# Design review: a minibinder for Bacteroidota ribonuclease P protein

Target, the protein component of ribonuclease P from Bacteroidota: MRTTFKAYERLKREQHIDTLFRTGKAFSFSPVRFLYIVVPRADAADAPVMAGFSVPKKKFRKSVHRHRITRLLREAWRLHKHRIYTTLPPDKQIHLFIIYNSTEMPDYKTIEDAVVKGIDFLGMRDKE

Starting binder: SSERDARLLERAAELFKAQKRATKRALKEAREEEGEDEDDEDAEEEIREILRDFMRFSRRLMLRDLRRMGIPPRALRAVRRVLRGLIQ

Predicted structure:
């Protein structure tokens, strides 16, 4: 690259911003759907995965039910997230959104099985 | 400077819009793979709800990364305002 020092620094910073974007990808292990992007991990102290949770209001209109399902998702994530922490490259971070995709009230075992499958799928994704 | 901030806003908005479009497509494709009704009005509203929640999540994390890159608070506030408009 044949640029001045100031132009080189501007180009480097702009390219870093571009790495914040990745095409969102989705997959499912019923009754849970996962949506994720892969981004650079800027700080080694950051968690390898930043997780969020969603229970669509169209499937569960009562907030008490949505909060209960969210707690089940969060607990399953908390207990099993370590499984991907050892396989993700240290310079990568995943932004993960965990979505409950059913109208049936789940038990914890159903949620846990789906979340573990999703974690293992993410850990085995090739070349990402 | 003001020129640098303007380029940042434009680029962040471009990336955020592209991410929103790609994510919406991914959500629709996942529904099709599971054999769900793709033309249902309730399904479309659900996709919009999930997309809105995801883009709020994504915005929070993008702003965190920009702050760590040394972007000053005034510019971060401008980016946040622009991105908030794109979520709706």
């Amino acid at each position: 690259m044949r640029t001045t020092f100031k132009a080189y620094e501007r180009l480097k910073r702009e390219q870093h911003i571009d790495t914040l974007f990745r095409t969102g990808k989705a997959f499912s292990f019923s009754p849970v759907r996962f949506l994720y992007i892969v981004v650079p991990r800027a700080d080694a102290a950051d968690a390898p995965v930043m997780a969020g949770f969603s229970v669509p209001k169209k499937k569960f209109r009562k907030s008490v039910h949505r909060h209960r399902i969210t707690r089940l998702l969060r607990e399953a994530w908390r207990l099993h997230k370590h499984r991907i922490y050892t396989t993700l490259p240290p310079d990568k971070q995943i932004h993960l959104f965990i979505i409950y995709n059913s109208t049936e009230m789940p038990d914890y075992k159903t949620i846990e099985d789906a979340v573990v499958k999703g974690i293992d799928f993410l850990g085995m994704r090739d070349k990402e | 400077s003001s020129e640098r901030d303007a380029r940042l806003l434009e680029r962040a908005a471009e990336l955020f819009k592209a991410q929103k479009r790609a994510t919406k497509r991914a959500l629709k494709e996942a529904r099709e793979e599971e054999g769900e009704d793709e033309d249902d009005e309730d399904a479309e509203e659900e996709i919009r709800e999930i997309l809105r929640d995801f883009m709020r999540f994504s915005r929070r994390l993008m702003l965190r990364d920009l702050r760590r890159m040394g972007i000053p608070p005034r510019a971060l506030r401008a980016v946040r305002r622009v991105l908030r408009g794109l979520i709706q």

Every structure and binding outcome here was computed by a model, and none was measured.

## Helix contacts and the charged rim

Step 1 combined L8A, E36H and L61A, and the variant was predicted to bind on par with the starting design. Binder Leu8 had rested against target Ile17, and Leu61 against target Met50 and His95; the alanines only grazed Ile17 and His95. His36 gave up the glutamate's salt bridge to target Arg33 and hydrogen bond to Asn101. These contacts seemed individually dispensable, although the edits could have offset one another. None was kept.

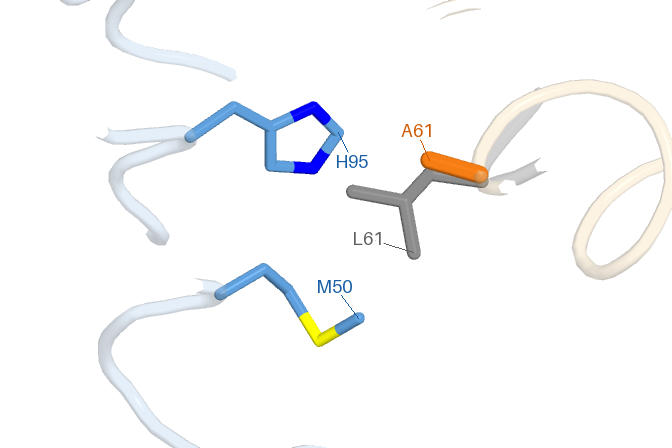
L61A near target Met50 and His95, with the old side chain gray, the new one orange and target residues blue. Dashes in these pictures mark polar contacts in a single prediction; the text counts only contacts that most of the models share.

Step 2 made R31M, and its predicted effect on binding was favorable. Arg31, on the binder's first helix, had sat near the target's positively charged Arg33 and Lys59. The neutral methionine only brushed Arg33, so relief of repulsion was a likelier explanation than new packing in this background. The variant became the best design so far.

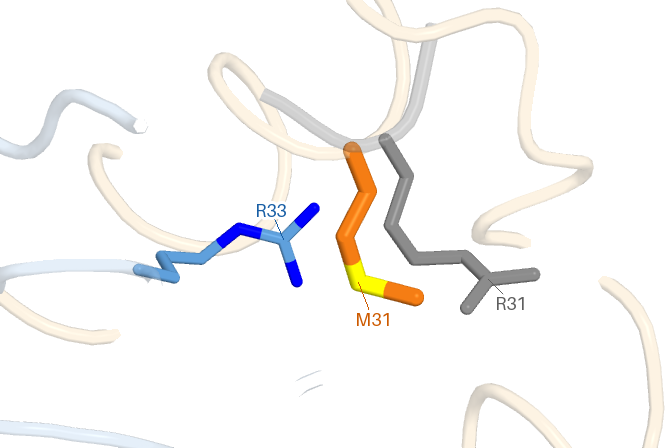
R31M beside target Arg33.

Step 3 introduced R11L, A30M and R68K, and modelled binding improved. On the first helix, Leu11 traded the arginine's salt bridge with target Asp18 for hydrophobic contact with the target's own Leu11. Met30 lay against target Ala26, Phe27 and Arg33, a surface that the alanine had hardly reached. On the second helix, Lys68 retained the salt bridge to target Asp46 and added one to Asp43. Any of these could have contributed, and all three were carried forward.

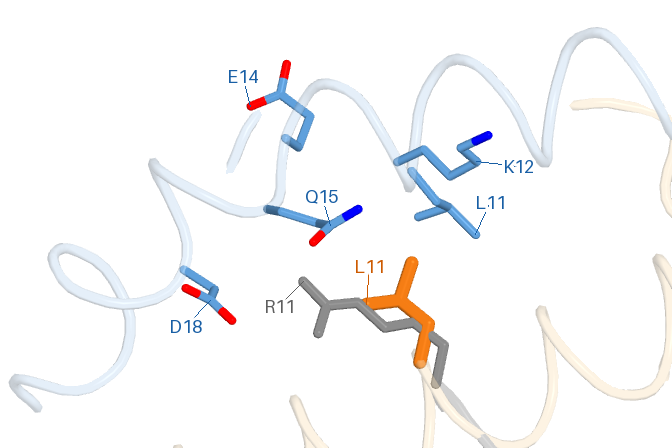
R11L among target Leu11, Lys12, Glu14, Gln15 and Asp18.

Step 4 paired D5E with the reversal M31R, a change computed to be roughly neutral for binding. Binder position 5 had no lasting target contact with either acid. Met31 had by now settled against target Arg33, whereas the restored arginine made no stable contact. It also showed none of its earlier closeness to positive charges, which suggested that the benefit of methionine depended on its surroundings. Asp5 and Met31 stayed.

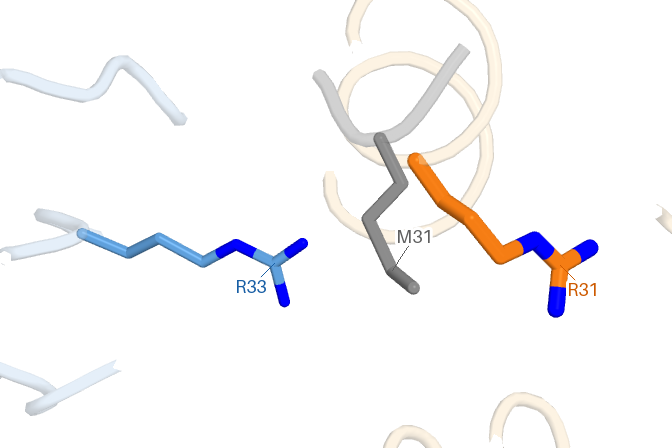
M31R near target Arg33.

## The target's sheet and its flanks

Step 5 put M62K into the binder's second helix, and predicted affinity fell sharply. Met62 had made no persistent target contact, and the variant could not be placed reliably on the target, so interface contacts did not explain the loss. The methionine may have supported the binder's own fold, in a setting unsuited to a charge. The edit was dropped.

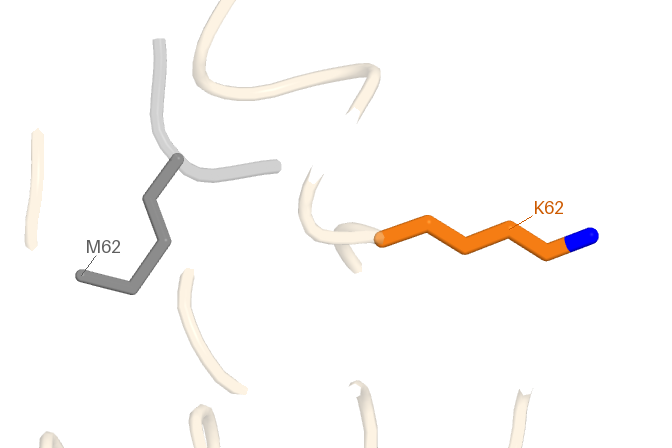
M62K, with the variant laid onto the earlier design's pose and no target residue close enough to draw.

Step 6 combined A26V, F54W and L61R, and the variant was expected to bind far more weakly than the best design so far. Binder Val26 extended the alanine's contact with target Lys25 to Gly24 and Leu35. Trp54 kept target Phe97 but left Leu35 for His95 and Leu96. Arg61 lost the leucine's contact with target His95 and scarcely met Met50, while binder Phe57 also lost His95. Added bulk or a charge beside this largely hydrophobic patch could have disturbed the fit, but no single edit could be blamed. All were discarded.

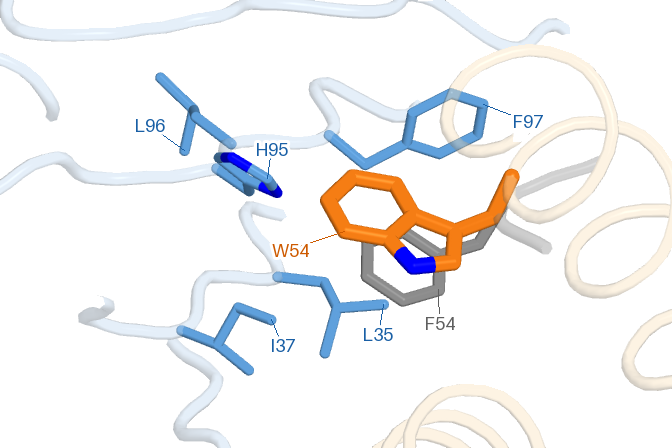
F54W among target Leu35, Ile37, His95, Leu96 and Phe97.

Step 7 made Q19E and E46V, with a strongly unfavorable predicted effect. Binder Gln19 had lain against target Ile37, and Glu46 had formed a salt bridge with target Arg33. The binder shifted, leaving Glu19 only just touching target Lys12, and Val46 glancing off Ser54 and Ile99. First-helix contacts with target Phe5, Tyr8 and Leu11 disappeared too. Placing an acid by a hydrophobic residue and removing one from a basic region were both plausible causes. Neither edit was retained.

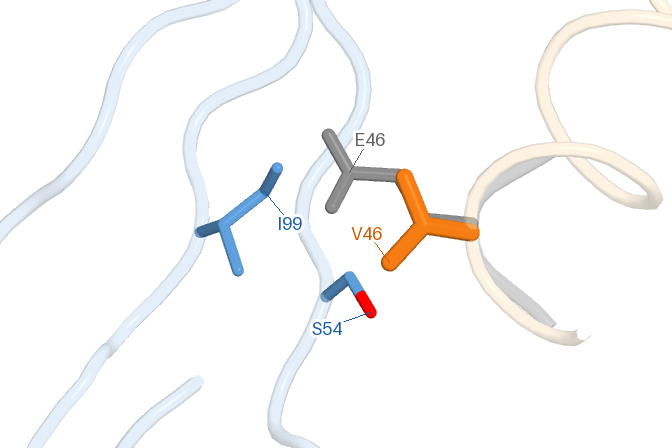
E46V near target Ser54 and Ile99, with the old binder laid onto the new pose.

For step 8, with Q19Y, R64G and D65V, computed binding deteriorated greatly. Binder Tyr19 kept target Ile37, reached Phe21 and hydrogen-bonded to His95. However, Gly64 lost the arginine's salt bridge to target Asp46. Val65 lost the aspartate's contact with target Ala42, along with its unfavorable closeness to Asp46. The pose moved and contacts with target Phe5, Tyr8 and Phe27 vanished. Glycine and valine are also poor helix formers, which may have mattered. The set was rejected despite the tyrosine's new contacts.

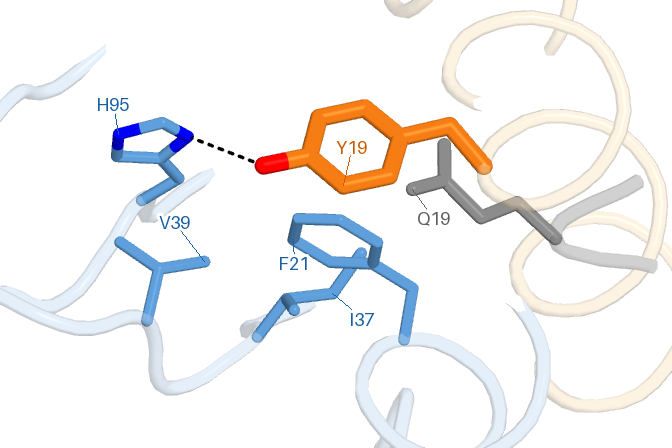
Q19Y among target Phe21, Ile37, Val39 and His95.

Step 9 brought together A22P, M31A and D65E, which hurt predicted binding badly. Binder Ala22 had touched target Thr23, Met31 had touched Arg33, and Asp65 had sat against Ala42 near Asp46. The variant had no dependable pose in which to follow these contacts. Proline within the first helix was the natural suspect because it interrupts backbone hydrogen bonding, but it was not tested alone. None of the edits survived.

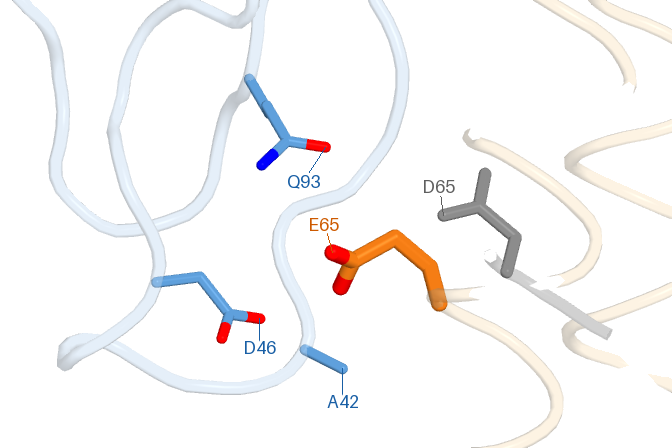
D65E near target Ala42, Asp46 and Gln93.

When step 10 put Q19S, E34S and E46V into the binder, modelled affinity dropped steeply. Binder Gln19 had contacted target Ile37, Glu34 had hydrogen-bonded to Ser28, and both glutamates had paired with target Arg33. No trustworthy pose emerged. Removing acids from this basic region may have been costly, but as in step 7, E46V came with an edit at position 19, so their effects could not be separated. The best design so far stood.

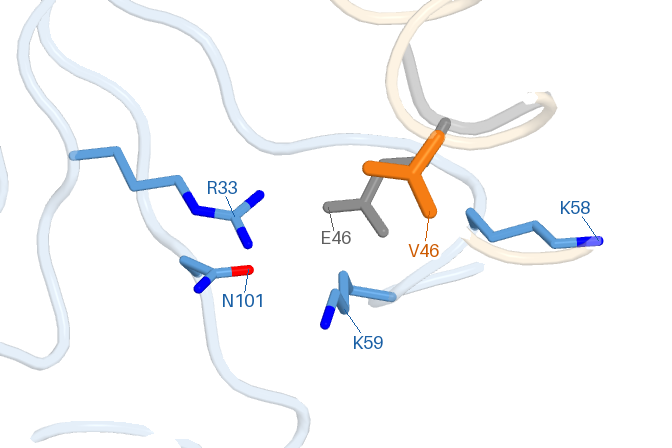
E46V near target Arg33, Lys58, Lys59 and Asn101, with the variant laid onto the earlier design's pose.

Step 11 made F57E alone, and the variant was predicted to bind far more weakly. The ring of Phe57, on the second helix, had covered target Ala51, Gly52, His95, Leu96 and Phe97. Glutamate only skimmed Ala51, and the binder shifted so that its Thr23 and Leu27 met target Phe97. The ring apparently anchored the binder on a sheet surface that offered little to a carboxylate. Phe57 was retained.

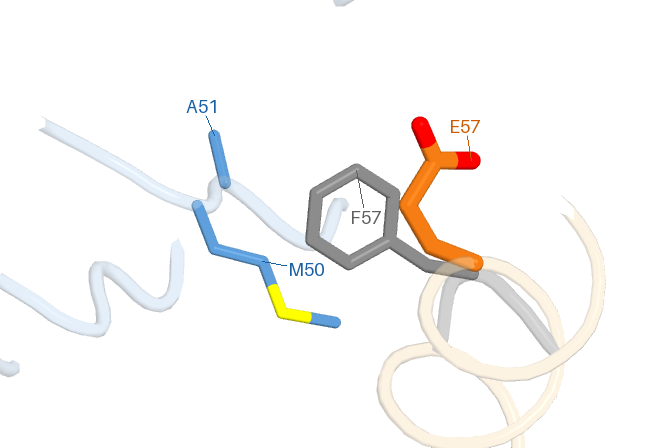
F57E near target Met50 and Ala51, with the old binder laid onto the new pose.

Step 12 combined A26L and L66E, and the computed effect was very unfavorable. Binder Ala26 had fitted against target Lys25, while Leu66 had only a faint contact with target Leu11. The model could not settle on a placement for the variant. Leucine might have crowded the target's strand, as valine might have in step 6, or Glu66 might have disrupted the binder's internal packing. Both edits were set aside.

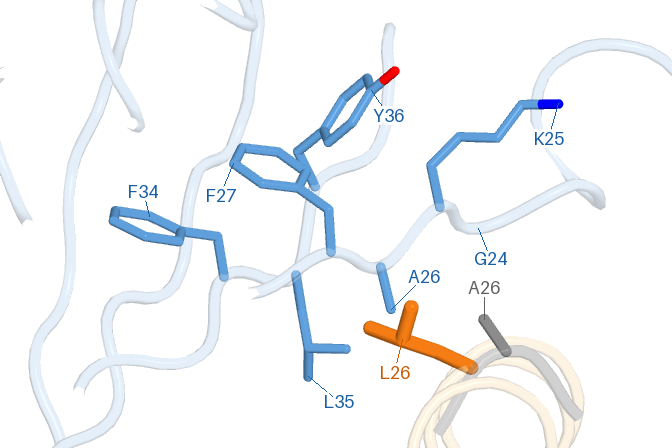
A26L near target Gly24, Lys25, Ala26, Phe27, Phe34, Leu35 and Tyr36, with the variant laid onto the earlier design's pose.

For step 13, with T23L and M30E on the first helix, predicted binding improved. Binder Thr23 had contacted only target Leu35, whereas the larger, nonpolar leucine also reached Tyr36 and Ile37. Glu30 preserved the methionine's contacts with target Ala26, Phe27 and Arg33, and added a hydrogen bond to Ser28 and a salt bridge to Arg33. Binder Glu34 lost those same polar interactions, so they were transferred rather than gained. Both edits suited their surroundings, though neither was isolated, and the variant became the best design so far.

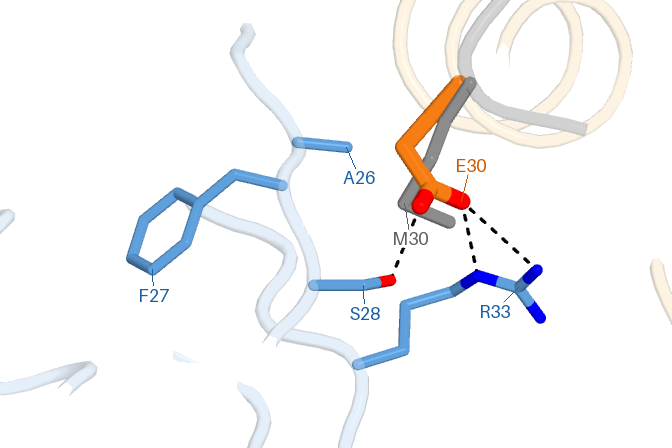
M30E beside target Ala26, Phe27, Ser28 and Arg33.

## Positions around the periphery

Step 14 paired D40S, in the binder's connecting loop, with M62K, and the change severely hurt modelled binding. Neither original residue had a sustained target contact, and the variant's placement was unreliable. M62K had done as much alone in step 5, so little could be learned about Ser40. Neither edit was kept.

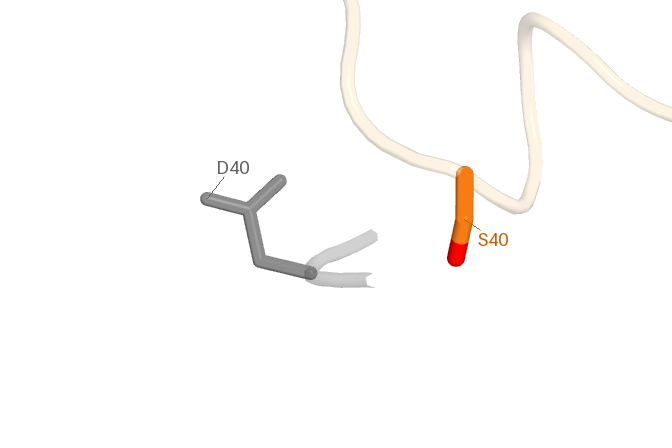
D40S, with the variant laid onto the earlier design's pose and no target residue close enough to draw.

When step 15 put L15R and I71V into the binder, predicted affinity roughly held. Leu15, on the first helix, had rested against target Gln15 and Ile17; arginine instead formed salt bridges with Glu14 and Asp18. In a binder loop, Ile71 had contacted target Thr4 and Ala7, while the shorter valine only grazed Thr3 and Ala7. With no clear gain, the edits were not adopted.

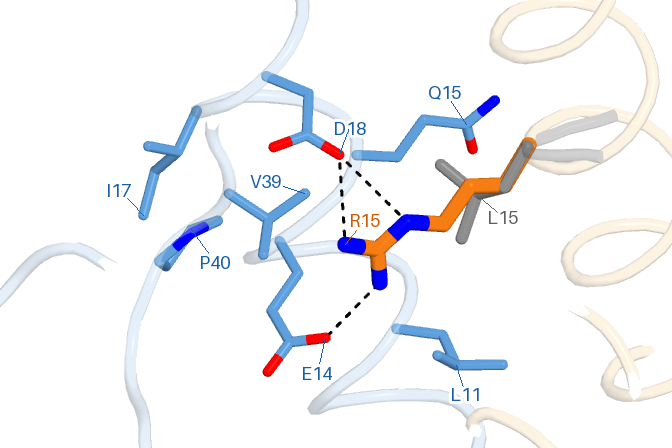
L15R among target Leu11, Glu14, Gln15, Ile17, Asp18, Val39 and Pro40.

Step 16 made L15R alone, and the variant was expected to bind about as well as the best design so far. The arginine again exchanged packing against target Gln15 and Ile17 for salt bridges to Glu14 and Asp18. This mixed surface seemed to accept either chemistry, and the comparison with step 15 implied that I71V had mattered little. Leu15 stayed.

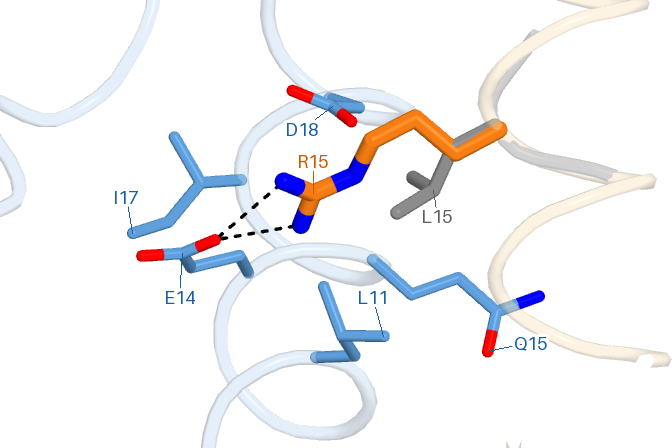
L15R beside target Leu11, Glu14, Gln15, Ile17 and Asp18.

Step 17 made M62K alone on the updated design, and the predicted effect was strongly unfavorable. Once more, Met62 had no lasting target contact and the lysine variant had no credible pose. The result matched steps 5 and 14 and was consistent with an indirect structural role. Met62 was retained.

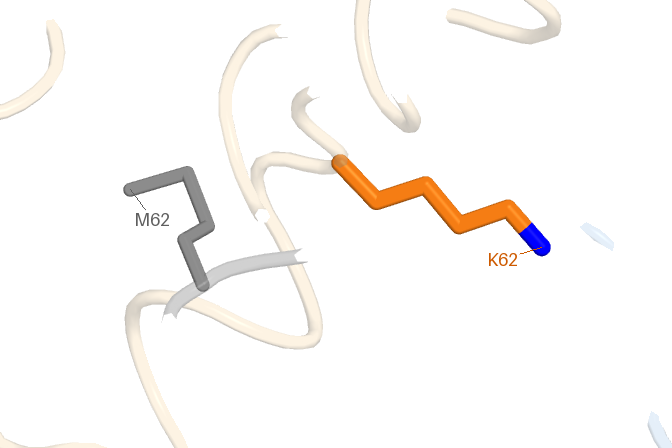
M62K, with the variant laid onto the earlier design's pose and no target residue near enough to draw.

## The resulting interface

The best design overall came from step 13 and differed from the start by R11L, T23L, A30E, R31M and R68K. It was predicted to bind far better than the starting design, with a confidently modelled interface.

Final binder: SSERDARLLELAAELFKAQKRALKRALKEEMEEEGEDEDDEDAEEEIREILRDFMRFSRRLMLRDLRKMGIPPRALRAVRRVLRGLIQ

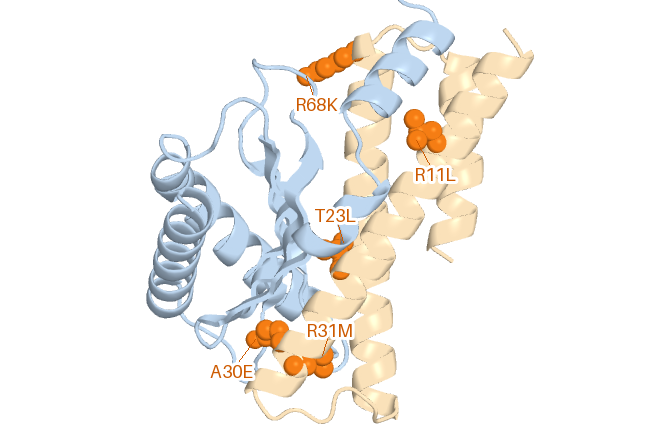
The whole final complex, with the target pale blue, the binder pale orange and side chains that differ from the start shown as orange spheres.

## What this target wants

The predictions favored hydrophobic coverage of the target's sheet. The clearest case was binder Phe57 over target Met50, Ala51, Gly52 and Phe97. Around it, Phe54 met target Leu35 and Phe97, Leu23 met Leu35 through Ile37, and Ile50 met Pro56 and Ile99. Binder Leu11 extended this packing to target Tyr8 and Leu11.

At the edges, the predictions favored complementary charge. Binder Glu30 faced target Ser28 and Arg33, and Asp42, Glu45 and Glu46 faced Lys58 and Lys59. Binder Arg64 and Lys68 served the acidic loop holding target Asp43 and Asp46. Neutral Met31 was preferred to arginine near target Arg33, though only in the starting background, and position 15 accepted leucine or arginine.

The edits most clearly disfavored by the predictions were glutamate at binder position 57 and lysine at 62, even though Met62 lay away from the target. Evidence from combined edits also argued, less firmly, against enlarging Ala26 or Phe54, charging Leu61 or Leu66, replacing Gln19, removing the charges of Glu46 or Arg64, and placing proline or glycine within the helices.